Interviewer: How does a nanobody grip a mostly helical surface where acidic and basic side chains surround a few small, nonpolar residues? That is the problem posed by this site on a DUF4041 domain-containing protein from Micromonosporaceae.

The target sequence is: MVTEETALLQEAGAYQYRHPLSDAVAYQSQLSRLQDQIKAMTRKDGGAVKAAIGWTVNGSAAEGRAMVRDFSKLMLRAYNAEADNLVRGLKPYKLDSAADRLGKVAATIAKLGKTMDIRIAEEYHRLRVKELEPHRRLPGEGS

The starting nanobody is: DVQLQASGGGSVQAGGSLRLSCVASQNISDFYTIGWYRQVPGSQRERVALITGKVPLYAGSVEGRFTISRDNAKNSIYLQMNNLKPEDSAVYYCRANNDNEYWGQGTQVTVSS

The predicted pose of the binder on its target:
Amino acid sequence: MVTEETALLQEAGAYQYRHPLSDAVAYQSQLSRLQDQIKAMTRKDGGAVKAAIGWTVNGSAAEGRAMVRDFSKLMLRAYNAEADNLVRGLKPYKLDSAADRLGKVAATIAKLGKTMDIRIAEEYHRLRVKELEPHRRLPGEGS
Amino acid sequence: DVQLQASGGGSVQAGGSLRLSCVASQNISDFYTIGWYRQVPGSQRERVALITGKVPLYAGSVEGRFTISRDNAKNSIYLQMNNLKPEDSAVYYCRANNDNEYWGQGTQVTVSS
Repeated sequence: MVTEETALLQEAGAYQYRHPLSDAVAYQSQLSRLQDQIKAMTRKDGGAVKAAIGWTVNGSAAEGRAMVRDFSKLMLRAYNAEADNLVRGLKPYKLDSAADRLGKVAATIAKLGKTMDIRIAEEYHRLRVKELEPHRRLPGEGS
Repeated sequence: DVQLQASGGGSVQAGGSLRLSCVASQNISDFYTIGWYRQVPGSQRERVALITGKVPLYAGSVEGRFTISRDNAKNSIYLQMNNLKPEDSAVYYCRANNDNEYWGQGTQVTVSS
């Protein structure tokens, strides 16, 4: 039976994603690939947020799964809201500040979610931070 | 109040290596962003490398040559710089952020042709 943790992780990517316009055709192509990778990770089990497997509450696996699912969903929503806000307001001279703010959200989630091992997936964070760095060449994924 | 002490700069020939160190006066495990920046006189300070959410990111000009790391047990931040080029010459500053922003005093790196 497919677990609610699987459904939670997939649901985490349902929220709308946007990016400001690029200045160059080549940059637009790289940005489109980045956006596709972000979308793909939000649909993938354990793609955008990681959490404990087999967590229990008072011996109940079902209550444990529900708690992990609910906290993961809330925390990922907070992360995505900040990431989208930073992308929408991005200016070249504000890149470091934006990376700091998104890093703070990721660190806060890891700290608050420590007992259930809830944290933003490292690759998802990398993609969202690269989204903040205009004109950068995307790293190779499949080599 | 956190103090960052940067060291490890010096003079090397092009193609050489240096390892920068930055020691914090307190536990750095709570810092959610750490990084290295560099500045050439008359220019704005630029980001070289950072770690955020355990993910290292690099400026394109140094990717593949530089490696940022942290050692929470030693309260230290490092930058391993390989295959150095003259354009890497700058004052390098470490930075850490945990709701407050802290900067090291800088360490000079000079790469000769």

Designer: Both are numbered sequentially, without an antibody numbering scheme. Every structure and outcome here is a model's prediction, plausible but untested by experiment.

At the start, the binder's R47, R95 and D99 form salt bridges with the target's D96, D100 and K104, respectively. The binder's CDR2 loop lies along the target helix carrying E122, H125, R126 and V129.

Interviewer: The first design swaps Y32→E in CDR1 and Y58→W in CDR2. Y32 rests against the target's G103, K104 and A107, while Y58 has no consistent partner. What happens?

Designer: Predicted affinity falls sharply, and the model cannot place the binder with confidence. Glutamate might seem suited to the target's lysine, but it probably cannot cover the nonpolar surface as a ring does. The tryptophan could also contribute.

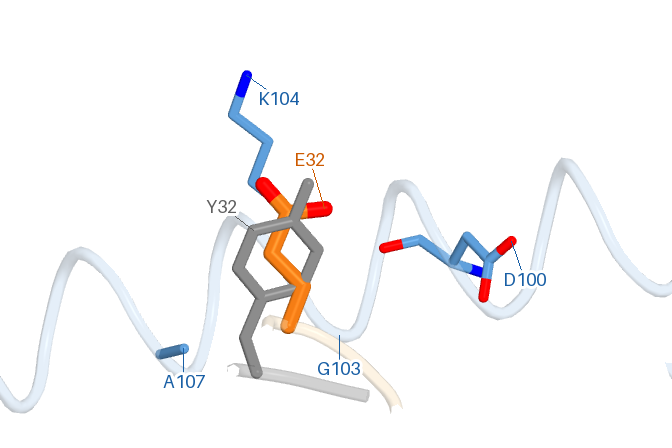
Y32→E overlaid on the earlier pose near target G103, K104 and A107, with the old side chain gray, the new one orange and target residues blue. In every panel, a dashed line is a polar contact in that particular model; the text follows the consensus of the predictions, so the two can differ.

Interviewer: What about keeping that ring with Y32→F, alongside L57→A? L57, in CDR2, lies against the target's V129.

Designer: This underperforms badly in silico, with no reliable pose. Phenylalanine lacks tyrosine's hydroxyl, and alanine removes most of the leucine's nonpolar surface. Either loss could be responsible.

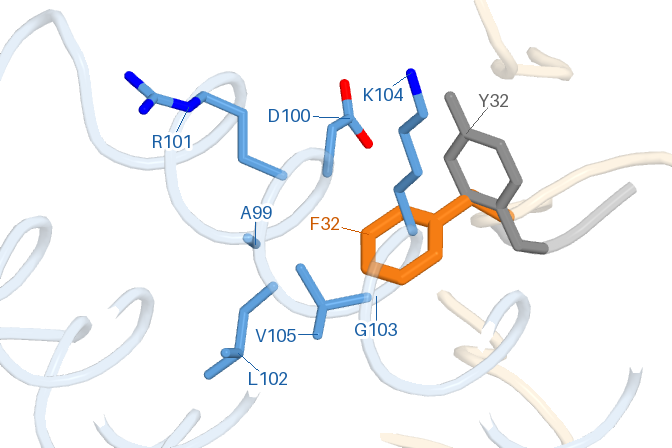
Y32→F overlaid on the earlier pose near target D100, G103 and K104.

Interviewer: Take T52→S, L57→D and Y58→T, all in CDR2. T52 hydrogen-bonds to the target's H125 through both backbone and side chain. It shares target V129 with L57, and Y58 is unengaged.

Designer: Predicted affinity decreases. S52 keeps one hydrogen bond to H125, T58 grazes target K130, and the binder's R47 stops packing against target D96. D57 gains a salt bridge to K130 but sits near the target's acidic E133. That repulsion and the lost cover over V129 may outweigh the new pairing.

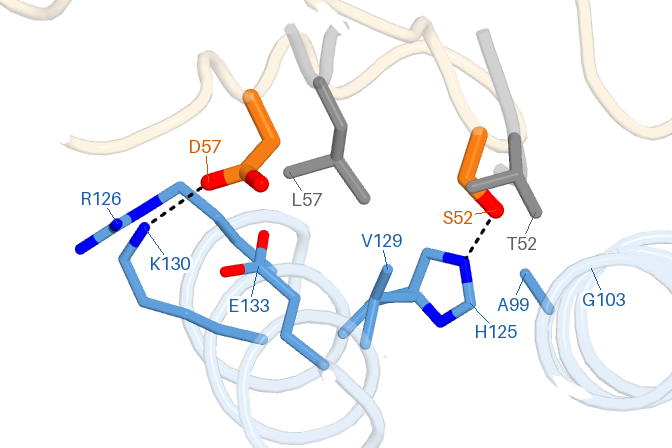
T52→S and L57→D near target H125, V129, K130 and E133.

Interviewer: How about G53→S and P56→K in CDR2, with N97→Y in CDR3? G53 brushes the target's H125, P56 has no regular contact, and N97 just reaches target D100.

Designer: This outperforms the start in silico and becomes the running best, with all three swaps carried forward. Y97 packs against D100, S53 skims target G103, A106, A107 and H125, and K56 grazes target R126. The binder's L57 also gains contact with R126, while its R47 loses packing on target D96. The tyrosine's broader surface is a plausible reason, though no swap is isolated here.

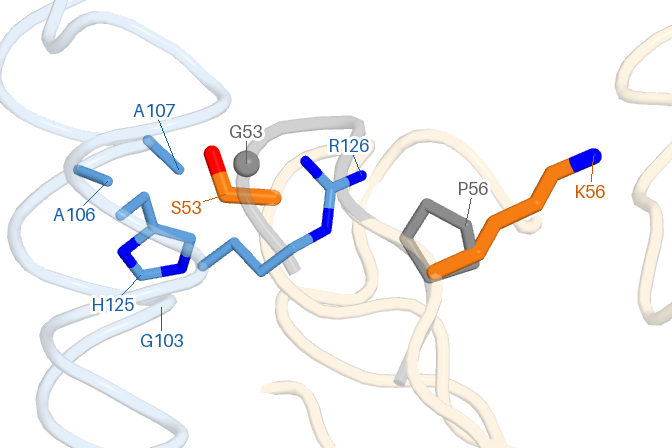
G53→S and P56→K near target G103, A106, A107, H125 and R126.

Interviewer: From there, consider Y32→R, K54→S and K56→R. Y32 now covers the target's K104 and A107, while the CDR2 lysines lightly touch target E122 and R126, respectively.

Designer: There is a steep fall in predicted affinity, and no dependable pose. Arginine at 32 would bring positive charge beside K104, while serine at 54 removes a positive charge near E122. Both could hurt.

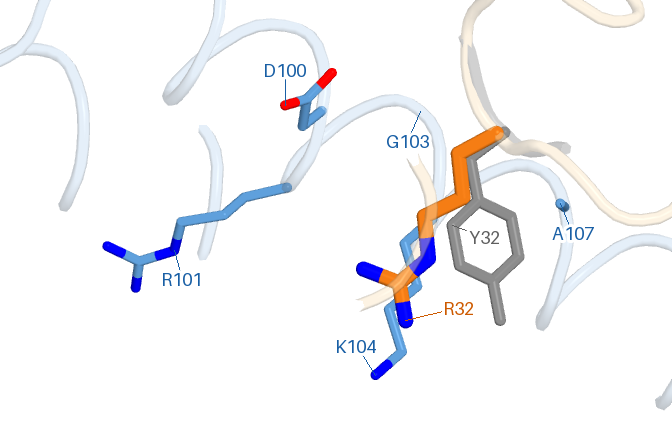
Y32→R overlaid on the earlier pose near target D100, K104 and A107.

Interviewer: And Y32→D, S53→R and L57→N? Y32 sits on the target's K104 and A107, S53 skims the patch around target A106, and L57 lies across target R126, V129 and K130.

Designer: The design underperforms heavily in silico, and its placement is uncertain. Two packing residues become short and polar, and a long charged chain arrives at a patch of small residues. Any of these could disrupt the fit.

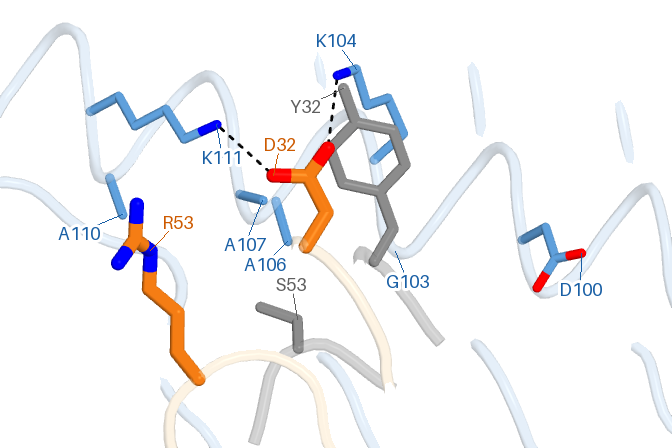
Y32→D and S53→R near target G103, K104, A106 and A107.

Interviewer: Suppose the swaps are Y32→W, T52→N and K54→N. Y32 covers the target's K104 and A107, T52 holds target H125 and V129, and K54 brushes target E122.

Designer: Predicted affinity falls. W32 packs on target G103, K104 and A107, and N54 hydrogen-bonds to E122. N52 bonds to H125 and the backbone of target A99, but loses threonine's packing and its backbone bond to H125. Those losses may matter more than the additions, although the contacts don't settle it.

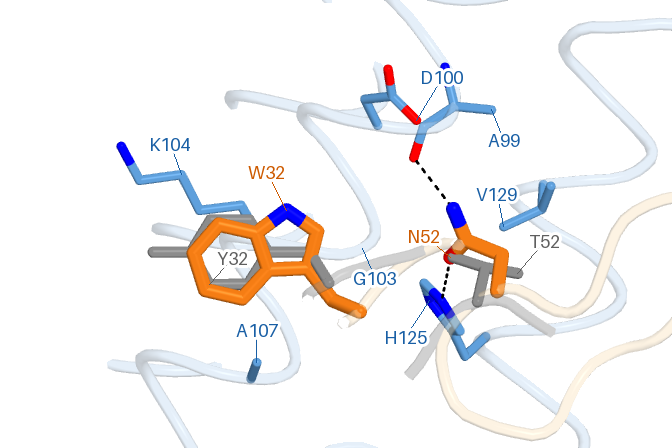
T52→N and Y32→W near target A99, K104, A107, H125 and V129.

Interviewer: What of V55→A with R95→Q? V55, in CDR2, nestles against the target's E122, H125 and R126. R95, in CDR3, forms a salt bridge with target D100.

Designer: Predicted affinity decreases greatly, leaving no convincing pose. Alanine offers less packing surface, and neutral glutamine cannot form a salt bridge. I infer that at least one of those contacts is important.

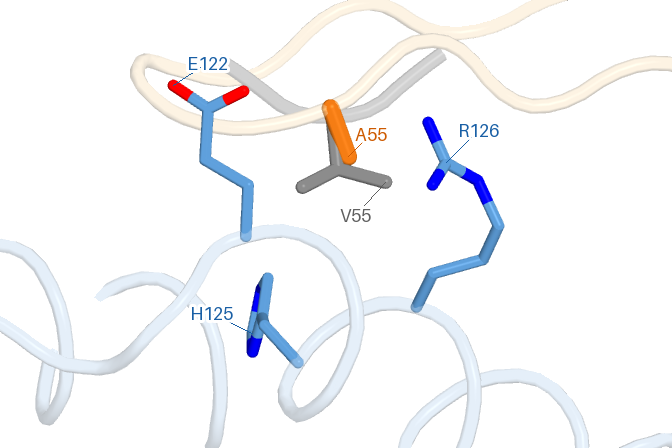
V55→A overlaid on the earlier pose near target E122, H125 and R126.

Interviewer: What does T52→S do alone, given the threonine's hydrogen bonds to target H125 and its packing on H125 and V129?

Designer: Predicted affinity is essentially unchanged, and the running best keeps threonine. Serine retains both hydrogen bonds without the packing, so the methyl group seems dispensable. That points toward L57→D or Y58→T as the trouble in the earlier design containing this serine.

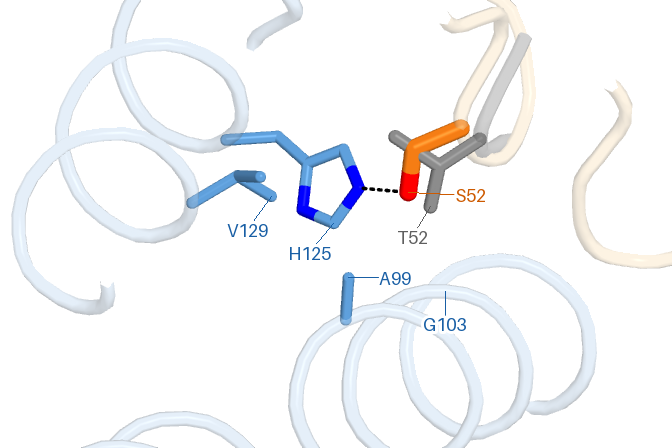
T52→S near target A99, H125 and V129.

Interviewer: And Y97→M alone, replacing the ring that lies against the target's D100?

Designer: It underperforms by a wide margin in silico, and the model finds no trustworthy arrangement. A flexible methionine probably cannot replace the flat surface and polar tip of tyrosine. Yet the starting design has a pose with asparagine here, so a ring is not an absolute requirement.

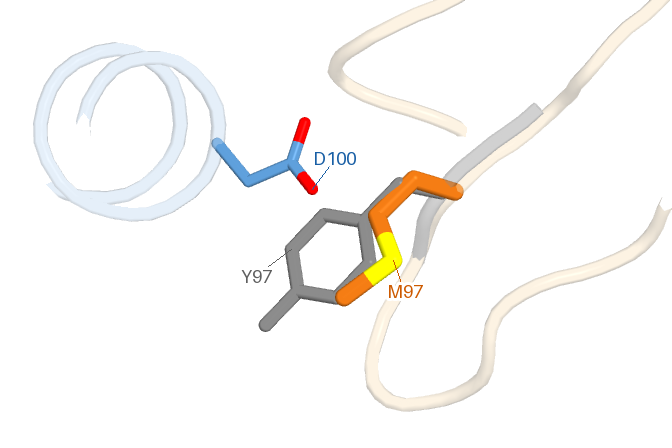
Y97→M beside target D100.

Interviewer: Now take Y32→D by itself, where the tyrosine covers the target's K104 and A107.

Designer: Predicted affinity falls drastically, with no secure pose. This time position 32 alone is responsible. A charge complementary to K104 is apparently a poor substitute for a ring spanning the lysine's hydrocarbon chain and the neighboring alanine.

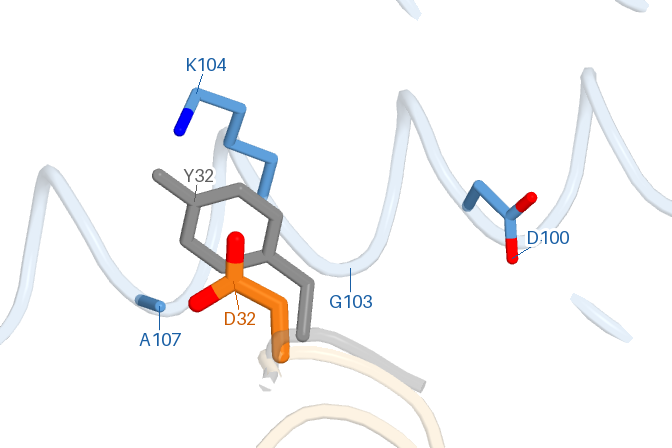
Y32→D near target G103, K104 and A107.

Interviewer: How do K56→R, Y97→R and D99→S fare? K56 grazes the target's R126 and Y97 rests on target D100. The binder's D99, in CDR3, packs and forms a salt bridge with target K104.

Designer: They bring a large decrease in predicted affinity and an unresolved pose. Arginine could in principle pair with D100, but the binder's R95 already does. Losing both the ring and the K104 salt bridge is a likely cost, though the effects can't be separated.

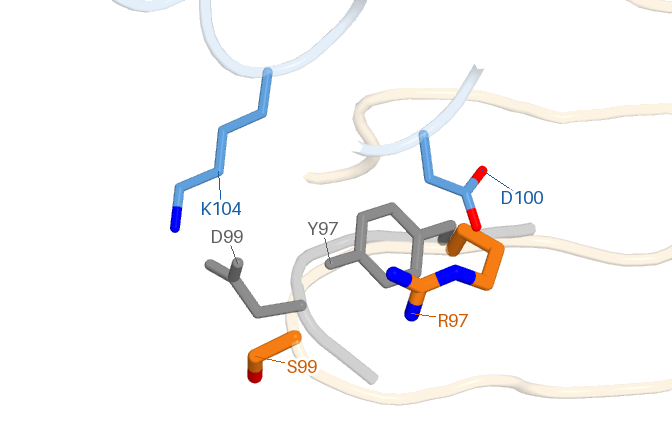
Y97→R and D99→S overlaid on the earlier pose near target D100 and K104.

Interviewer: What about reverting with S53→G? The serine only skims the target's G103, A106, A107 and H125.

Designer: The two designs perform about equally in silico, so serine stays. Glycine makes no lasting contact. The binder's K54 gains packing on target E122, while its T52 loses the backbone bond to H125 and contact with target V129. Serine seems to add little, suggesting that the earlier gain comes from Y97 or K56.

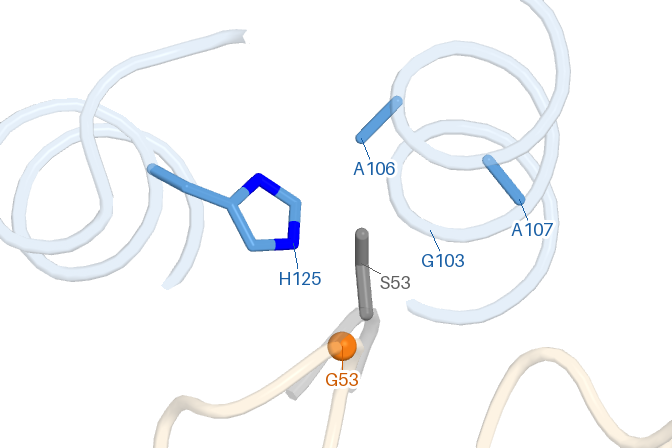
S53→G near target G103, A106, A107 and H125.

Interviewer: Consider Y32→R with L57→P. The tyrosine lies on the target's K104 and A107, and the leucine on target R126, V129 and K130.

Designer: Predicted affinity falls a long way, and no pose is credible. Arginine again replaces a ring with like charge beside K104. Proline may add to the damage by constraining the backbone and shortening the reach toward V129.

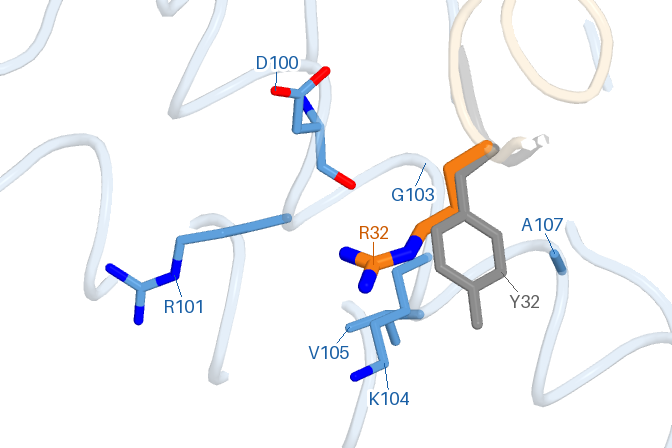
Y32→R overlaid on the earlier pose near target G103, K104 and A107.

Interviewer: And S53→H, at the serine that brushes the target's G103, A106, A107 and H125?

Designer: Predicted affinity rises, making this the running best. Histidine packs against G103, A106 and A107. Such small residues leave room on the helix surface, and the ring probably fills space that serine and glycine leave empty.

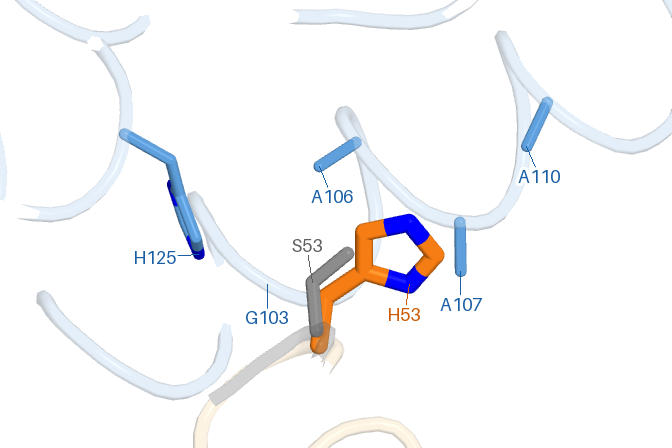
S53→H near target G103, A106, A107 and H125.

Interviewer: On that design, what do Y32→W, H53→V and Y97→W do? Y32 covers the target's K104 and A107, H53 packs on target G103, A106 and A107, and Y97 meets target D100.

Designer: The combination underperforms in silico. V53 keeps the same partners and W97 adds target R101, but W32 holds only K104. The binder's T52 also loses its bonds to target A99's backbone and, through its own backbone, to H125, along with packing on target V129. The altered shapes may shift CDR2 out of its preferred seat.

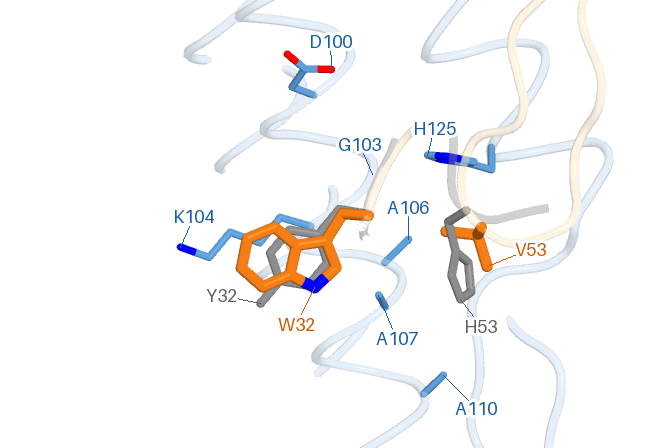
H53→V and Y32→W near target G103, K104, A106 and A107.

Interviewer: How about K56→P with L57→F? In the running best, K56's backbone hydrogen-bonds to the target's R126, and L57 lies against target V129 and K130.

Designer: Predicted affinity increases, and both swaps are kept. P56 has no steady partner, while F57 packs on R126 and V129. The binder's H53 leaves target A107 but now packs on target I120 and H125 and hydrogen-bonds to I120's backbone. Its neighbor T52 gives up target A99 and V129. The phenyl ring may suit the valine and the arginine's flat group, and proline may stiffen the loop, but neither can take sole credit.

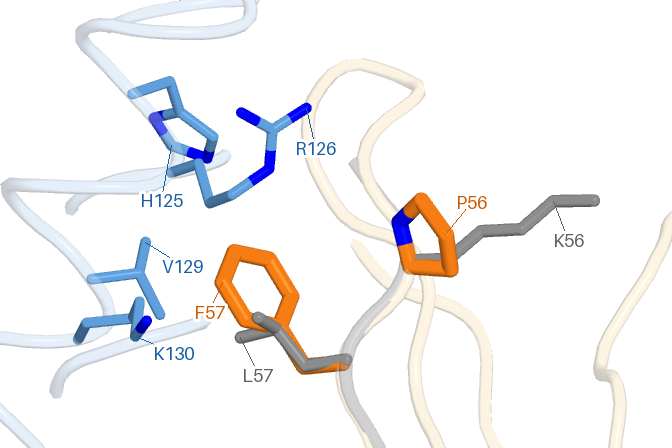
L57→F and K56→P near target H125, R126, V129 and K130.

Interviewer: Which design comes out best overall?

Designer: That last one, which far outperforms the start in silico, with a moderately confident predicted interface. Position 56 is proline again, so the net swaps are G53→H, L57→F and N97→Y.

Its sequence is: DVQLQASGGGSVQAGGSLRLSCVASQNISDFYTIGWYRQVPGSQRERVALITHKVPFYAGSVEGRFTISRDNAKNSIYLQMNNLKPEDSAVYYCRAYNDNEYWGQGTQVTVSS

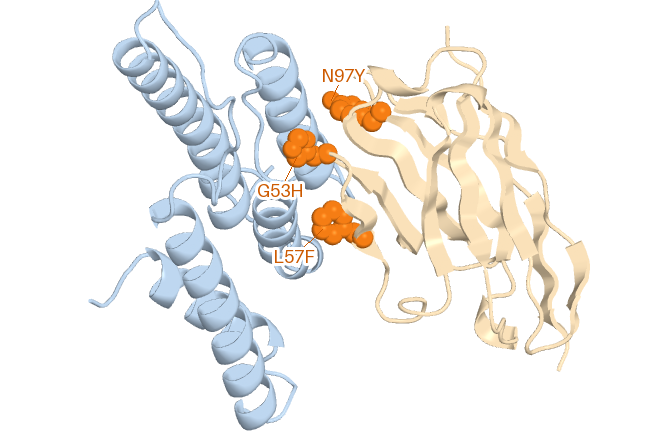
The final complex, with the target pale blue, the binder pale orange and side chains that differ from the start as orange spheres.

Interviewer: What does this target want from a binder?

Designer: The predictions favor rings laid against its helices: Y32 over target K104 and A107, Y97 against target D100, H53 among target A106, I120 and H125, and probably F57 across target R126 and V129. Position 52 suits a small hydroxyl residue, threonine or serine, bonding to H125, with the binder's V55 and K54 packing nearby at target E122.

The favored design also keeps salt bridges from the binder's R47, R95 and D99 to the target's D96, D100 and K104. The binder's Y37 and T33 add hydrogen bonds to D96 and D100, respectively. None of these is tested alone.

The clearest swaps to avoid are Y32→D and Y97→M. Combined swaps also caution against other charges at 32, tryptophan in place of either tyrosine, and small or polar residues at 57. Despite all the charge on this surface, the predictions do not favor trading a well-seated packing residue for a possible salt bridge.